# Mutating a minibinder against a Helicobacter DUF3343 protein

The target is a DUF3343 domain-containing protein from Helicobacter.

Target sequence: MIKGYVLVFTTSSAFESEAILKDLGITIKLVPTPREFSSDCGISVYFEASKEEFDIIPNALNSAKIEYEIKKI

Starting binder: GELERLLAALRAIVERFRRRHPEDEEYNAKFAILYEELRSAVRSGASLEKIARIARVVVRLAESYERENGSNPDIERVKNAFRRYAEKAARLAQ

A model of the two together, with the target as the first chain:
Amino acid sequence: MIKGYVLVFTTSSAFESEAILKDLGITIKLVPTPREFSSDCGISVYFEASKEEFDIIPNALNSAKIEYEIKKI
Amino acid sequence: GELERLLAALRAIVERFRRRHPEDEEYNAKFAILYEELRSAVRSGASLEKIARIARVVVRLAESYERENGSNPDIERVKNAFRRYAEKAARLAQ
């Protein structure tokens, strides 16, 4: 199980990323961005994903043309 | 401009949804936040592409609402109004 955050730069991107990952069936939650991460947006998408699910995340977000960073924990 | 003048109509549609569907707290909060992001972008002179993109995120959330709760005239009004707004912004960008 891979855990991490999708960090974004706008609230609209956070809401869009949440919707996309939820539709893919990935376990996610909107959370305040952890203080140790640099981000212009105060909201991030926390995820818990299998290895296969994790590999899908960049493809889905890139297809939606969302600017993001992924931080694994 | 016309995109600025249309903001009041979008606000009214979001507020009507909130009044008629007060139990949908998360969606109501997201619609309100996205409306304010859209309004700020328009009033600060953000690119037409960015304006269209914010409006399309509202459409995506309305579609998510429909998948979770079924459709109704109020959510259709939100979806259609923001879709038309996004289309107008995209046309002006060309």

All structures and binding effects here are computed, and none has been measured.

## R53K and V57R

On binder helix 3, Arg53 forms a salt bridge with target Glu16 and hydrogen bonds to the backbone of target Ala64 and Lys65. Val57 rests against target Ser12 and Glu16.

With R53K and V57R installed, the binder is predicted to be far inferior. No reliable bound structure emerges. Arginine may be too bulky for the valine's space, but the two effects can't be separated here.

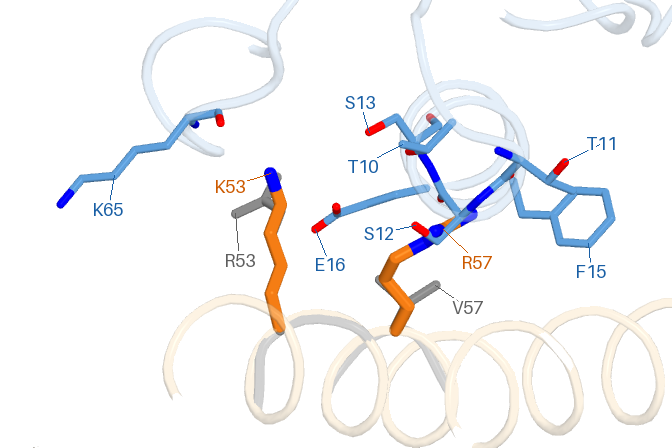
R53K and V57R overlaid on the earlier pose near target Ser12, Glu16 and Lys65, with old side chains gray, new ones orange and target residues blue. Throughout, dashed lines are the polar contacts of just the one model drawn; the description keeps to bonds found in a majority of the models.

## E2R and Y85F

Binder Glu2 (helix 1) and Tyr85 (helix 4) have no consistent contact with the target.

Carrying E2R and Y85F, the binder is essentially unchanged in predicted binding. The new residues also stay out of the interface, which probably explains it. The starting design remains the running best.

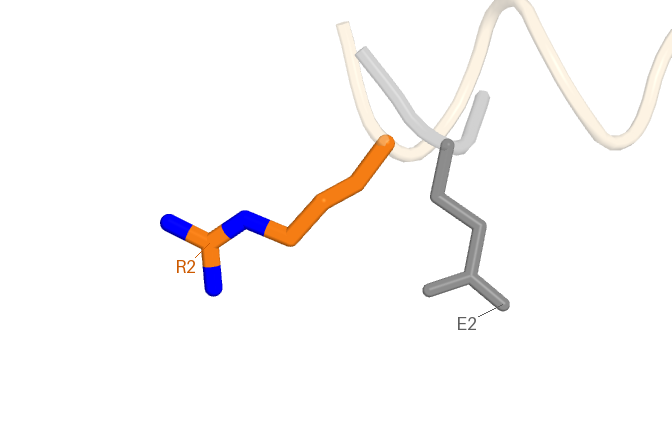
E2R, with no target residue near enough to draw.

## K30E and R53F

Lys30, on binder helix 2, lies against target Phe15 and pairs with target Glu18. Arg53 links to target Glu16 and the nearby backbone.

The computed outcome of K30E and R53F is a large loss of binding, with no dependable placement on the target. Glutamate would face another acid, and phenylalanine can supply neither arginine's charge nor its hydrogen bonds, so either could be responsible.

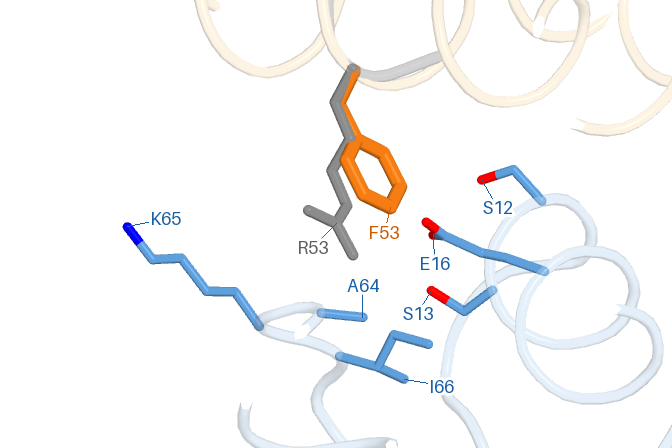
R53F overlaid on the earlier pose near target Glu16, Ala64 and Lys65.

## R53H and S64T

Binder Arg53 reaches both target Glu16 and the backbone of target Ala64 and Lys65. Binder Ser64, on helix 3, only grazes target Ala19.

With R53H and S64T, the model expects an inferior binder. His53 hydrogen bonds to target Glu16, but the salt bridge and backbone bonds are gone, plausibly because histidine is shorter and mostly neutral. Thr64 just brushes target Ala19, Lys22 and Asp23, and binder Lys30 now sits near the like-charged target Lys22.

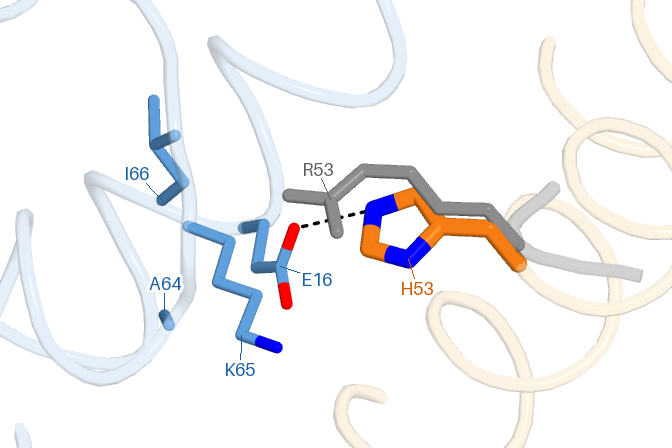
R53H beside target Glu16, Ala64 and Lys65.

## R16E and I33M

Binder Arg16, on helix 1, makes no lasting target contact. Ile33, on helix 2, leans on target Phe15.

Carrying R16E and I33M, the binder improves in predicted binding and becomes the running best. Met33 touches target Thr11 as well as Phe15, while the binder's Glu16 stays clear of the interface. Methionine's longer reach is an appealing explanation, although the charge reversal could contribute indirectly.

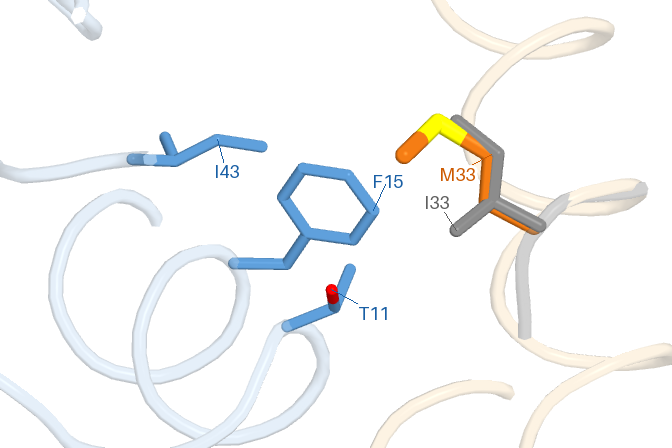
I33M with target Thr11, Phe15 and Ile43.

## K30F and S64I

Binder Lys30 contacts target Phe15 and Glu18, and Ser64 lightly touches target Ala19 and Asp23.

The predicted outcome of K30F and S64I is a steep drop in binding. Phe30 meets target Phe15 and Ile43 but gives up the salt bridge, and Ile64 finds no stable contact. The interface also shifts: binder Met33 leaves target Phe15 for Ile43, Leu34 and Glu37 pick up target Thr11, and Arg53 loses the backbone of target Lys65. The added hydrophobic contact apparently can't pay for what is lost.

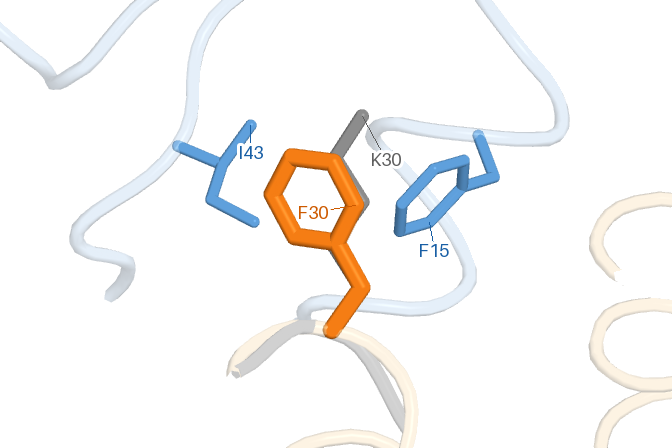
K30F near target Phe15 and Ile43, with the old binder overlaid on the new pose.

## I54K and S64V

Both sites are marginal contacts on binder helix 3: Ile54 skims target Ser12, and Ser64 skims target Ala19 and Asp23.

With I54K and S64V installed, the modelled binder is much weaker. Lys54 is only loosely in touch with target Thr10 and Ser12. Val64 settles against target Ala19, but binder Leu61 loses target Phe15. The helix may sit differently, though these small contact changes hardly account for so large a loss.

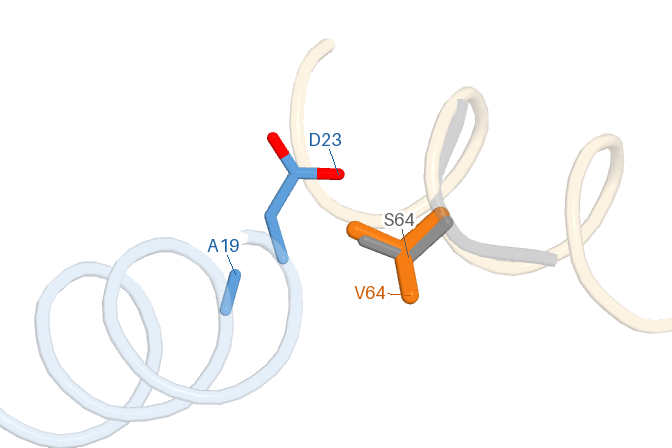
S64V next to target Ala19 and Asp23.

## K30Y and E37V

Binder Lys30 bridges to target Glu18 alongside Phe15. Glu37, also on helix 2, fits against target Ser12 and hydrogen bonds to its side chain and backbone.

Carrying K30Y and E37V, the binder is severely impaired in predicted binding, and its position on the target is uncertain. Tyrosine lacks the positive charge and valine's side chain cannot hydrogen bond, so the helix probably loses both polar anchors.

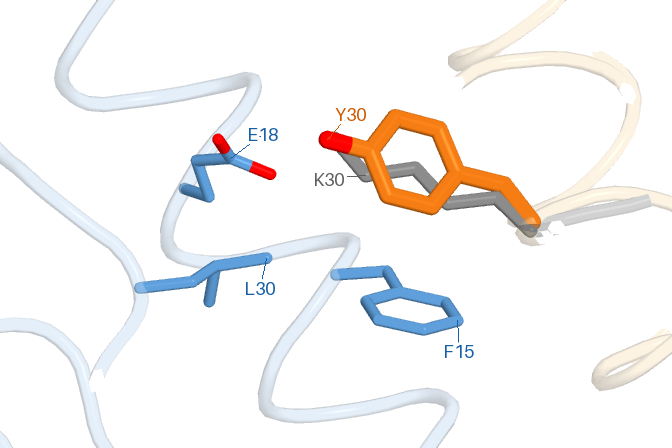
K30Y overlaid on the earlier pose near target Phe15, Glu18 and Leu30.

## L34E and E68D

Leu34, on binder helix 2, covers target Ser12 and Phe15. Glu68, on helix 3, forms a salt bridge with target Lys22.

The expected outcome of L34E and E68D is a major loss of binding, and the model finds no convincing complex. Burying a carboxylate against an aromatic ring is likely costly, and the shorter aspartate may also struggle to reach the lysine.

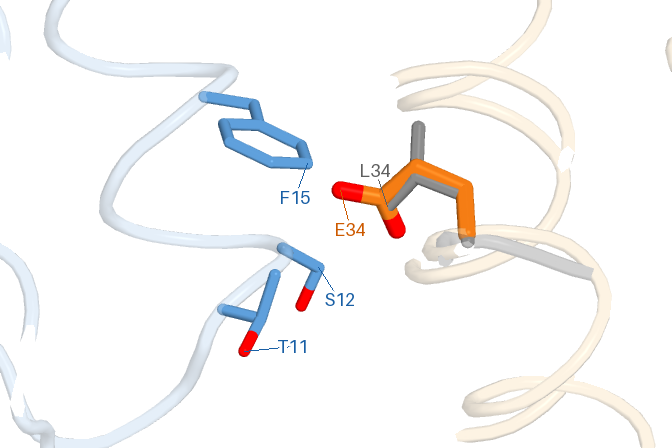
L34E overlaid on the earlier pose near target Thr11, Ser12 and Phe15.

## R53H and R67K

Binder Arg53 holds target Glu16 and the backbone of target Ala64 and Lys65. Arg67, on helix 3, pairs with target Asp23.

With R53H and R67K, the binder is predicted to be inferior. Lys67 preserves its salt bridge, whereas His53 again manages only a hydrogen bond to target Glu16. That makes histidine the likelier cause.

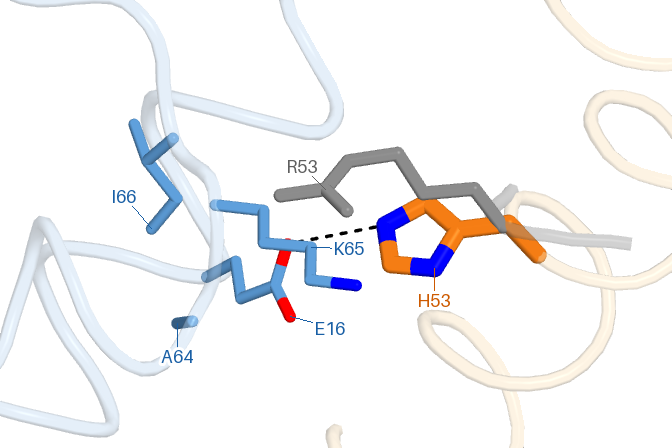
R53H near target Glu16, Ala64 and Lys65.

## R67K

Here the only mutation is at binder Arg67, the partner of target Asp23.

Carrying R67K, the binder shows improved predicted binding and becomes the running best. Lysine makes the same salt bridge, so the contacts don't explain the gain. The comparison does pin the previous variant's loss on R53H.

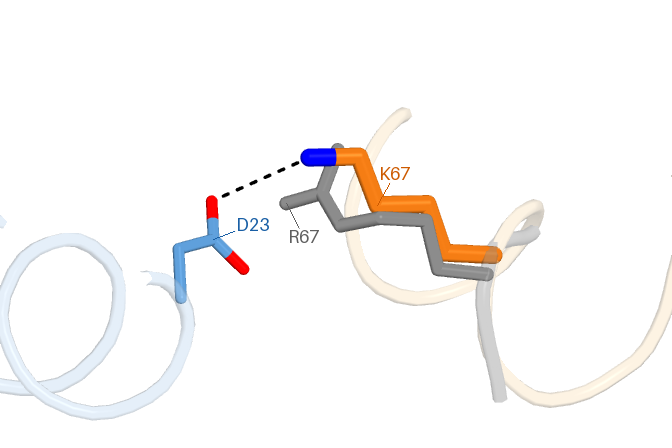
R67K with target Asp23.

## L34M

Binder Leu34 sits against target Ser12 and Phe15.

The computed outcome of L34M is a loss of binding. Met34 touches the same residues, leaving the cause unclear. The unbranched, more flexible side chain may fit less snugly among its current neighbours.

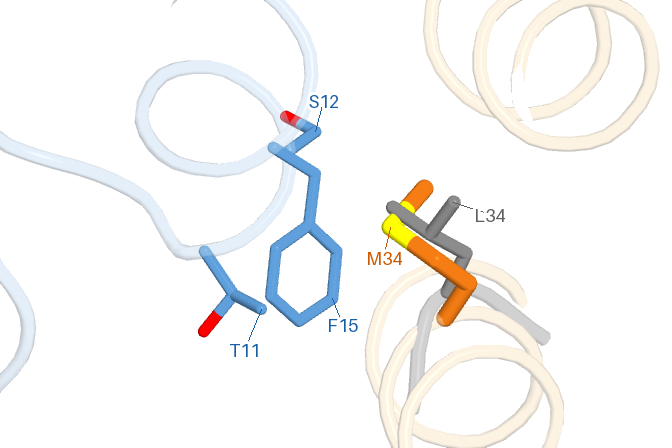
L34M with target Thr11, Ser12 and Phe15.

## L34M and L61V

Binder Leu34 contacts target Ser12 and Phe15, and Leu61 meets the same ring from helix 3.

With L34M and L61V installed, the binder is predicted to be superior, and both are carried into the running best. Met34 and Val61 keep their predecessors' contacts. Since L34M alone is unfavorable, L61V makes the difference in this background. Perhaps the smaller valine lets methionine settle around target Phe15, though valine may also help independently.

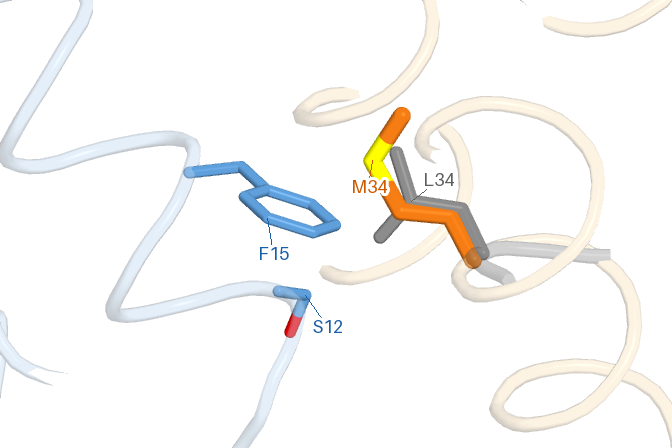
L34M beside target Ser12 and Phe15.

## K30R and E68R

Binder Lys30 contacts target Phe15 and Glu18 and lies near target Lys22, which pairs with binder Glu68.

Carrying K30R and E68R, the binder is heavily impaired in modelled binding. Arg30 retains the ring contact and salt bridge, but Arg68 puts a positive charge beside target Lys22. Turning that attraction into repulsion is the most plausible cause, although neither mutation is tested alone.

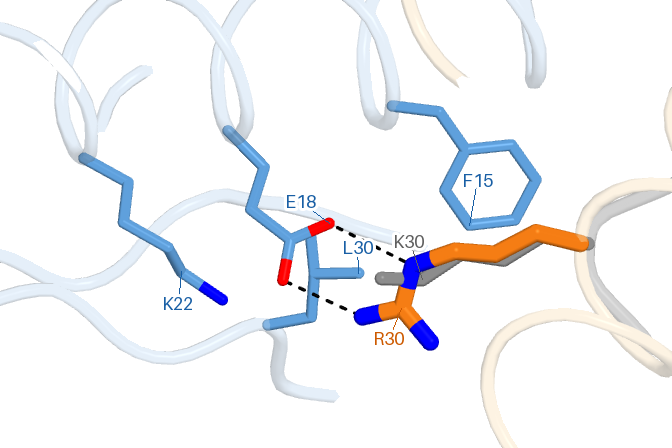
K30R with target Phe15, Glu18 and Lys22.

## E37Q

Binder Glu37 hydrogen bonds to the side chain and backbone of target Ser12.

The predicted outcome of E37Q is a large loss of binding, with no trustworthy bound arrangement. Glutamine is nearly the same size, but it is neutral and replaces an acceptor oxygen with a donor group. This suggests that the site needs the carboxylate itself.

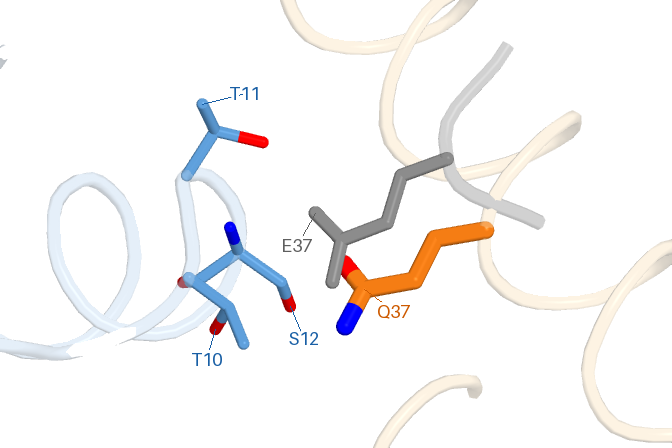
E37Q near target Thr10, Thr11 and Ser12.

## M34L and R53K

Binder Met34 lies on target Ser12 and Phe15, while Arg53 engages target Glu16 and the backbone of target Ala64 and Lys65.

With M34L and R53K, the model expects an equivalent binder, so the running best stays. Both new residues reproduce the old contacts, although binder Arg60 loses its salt bridge to target Glu16 and Val61 loses target Phe15. Lysine seems workable at position 53, which casts suspicion on V57R in the first variant.

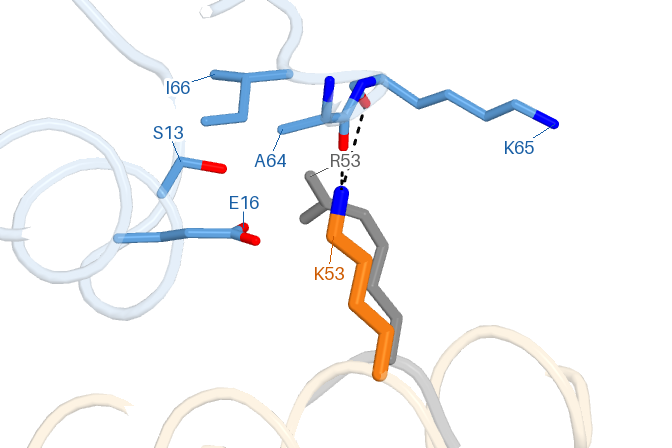
R53K with target Glu16, Ala64 and Lys65.

## E37D and R53H

Binder Glu37 fits against target Ser12 and hydrogen bonds to it. Arg53 ties target Glu16 to the binder along with the nearby backbone.

Carrying E37D and R53H, the binder is greatly impaired in predicted binding. Asp37 keeps the hydrogen bonds but loses the close packing, and His53 retains only a hydrogen bond to target Glu16. The drop exceeds those of the earlier histidine variants, hinting that glutamate's length matters too.

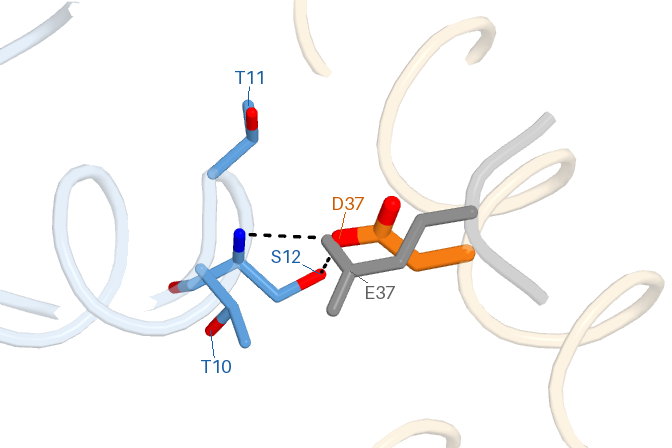
E37D near target Thr10, Thr11 and Ser12.

## A29M

Ala29, on binder helix 2, has no persistent target contact.

The computed outcome of A29M is no real change in binding. Methionine only grazes target Phe15, presumably too lightly to matter, and it is not kept.

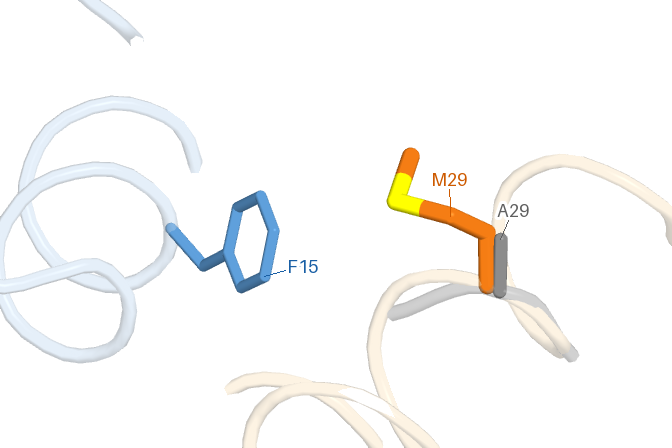
A29M near target Phe15.

## What this target wants from a binder

The best design overall carries R16E, I33M, L34M, L61V and R67K, and is predicted to bind far better than the start, with a confidently modelled interface.

Final binder: GELERLLAALRAIVEEFRRRHPEDEEYNAKFAMMYEELRSAVRSGASLEKIARIARVVVRVAESYEKENGSNPDIERVKNAFRRYAEKAARLAQ

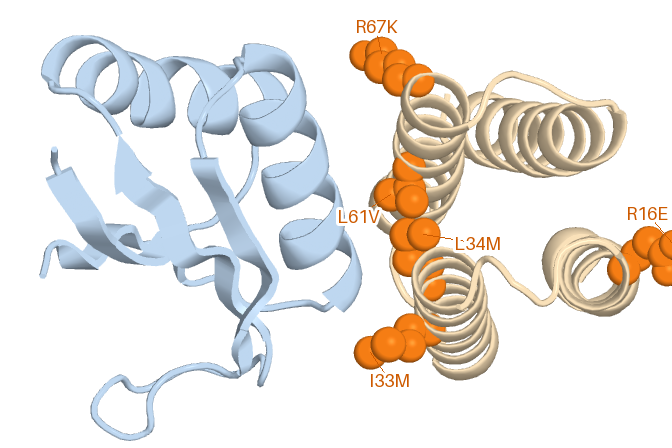
The final complex, with the target pale blue, the binder pale orange and the mutated side chains as orange spheres.

The predictions favor a hydrophobic cluster around target Phe15, built from binder Met33, Met34, Val61 and the aliphatic stem of Lys30. Choose these side chains together, since Met34 is unfavorable with Leu61 but works with Val61. Binder Val57 adds a compact contact with target Ser12 and Glu16.

Around that cluster, the predictions favor specific polar partners. Keep glutamate at binder position 37 for target Ser12. Position 53 suits a long, positive side chain, arginine or apparently lysine, that reaches both target Glu16 and the backbone of target Ala64 and Lys65. Binder Lys30 pairs with target Glu18, Lys67 with target Asp23, and Glu68 with target Lys22. Binder Arg60, never mutated, also pairs with target Glu16 and lies across target Ala19 and Ile20.

The clearest things to avoid are glutamine at binder position 37 and histidine at 53. Acidic or aromatic residues at 30, an acid at 34, arginine at 57 or 68, and beta-branched residues at 64 also accompany predicted losses, but only in double mutants, so those warnings are less certain.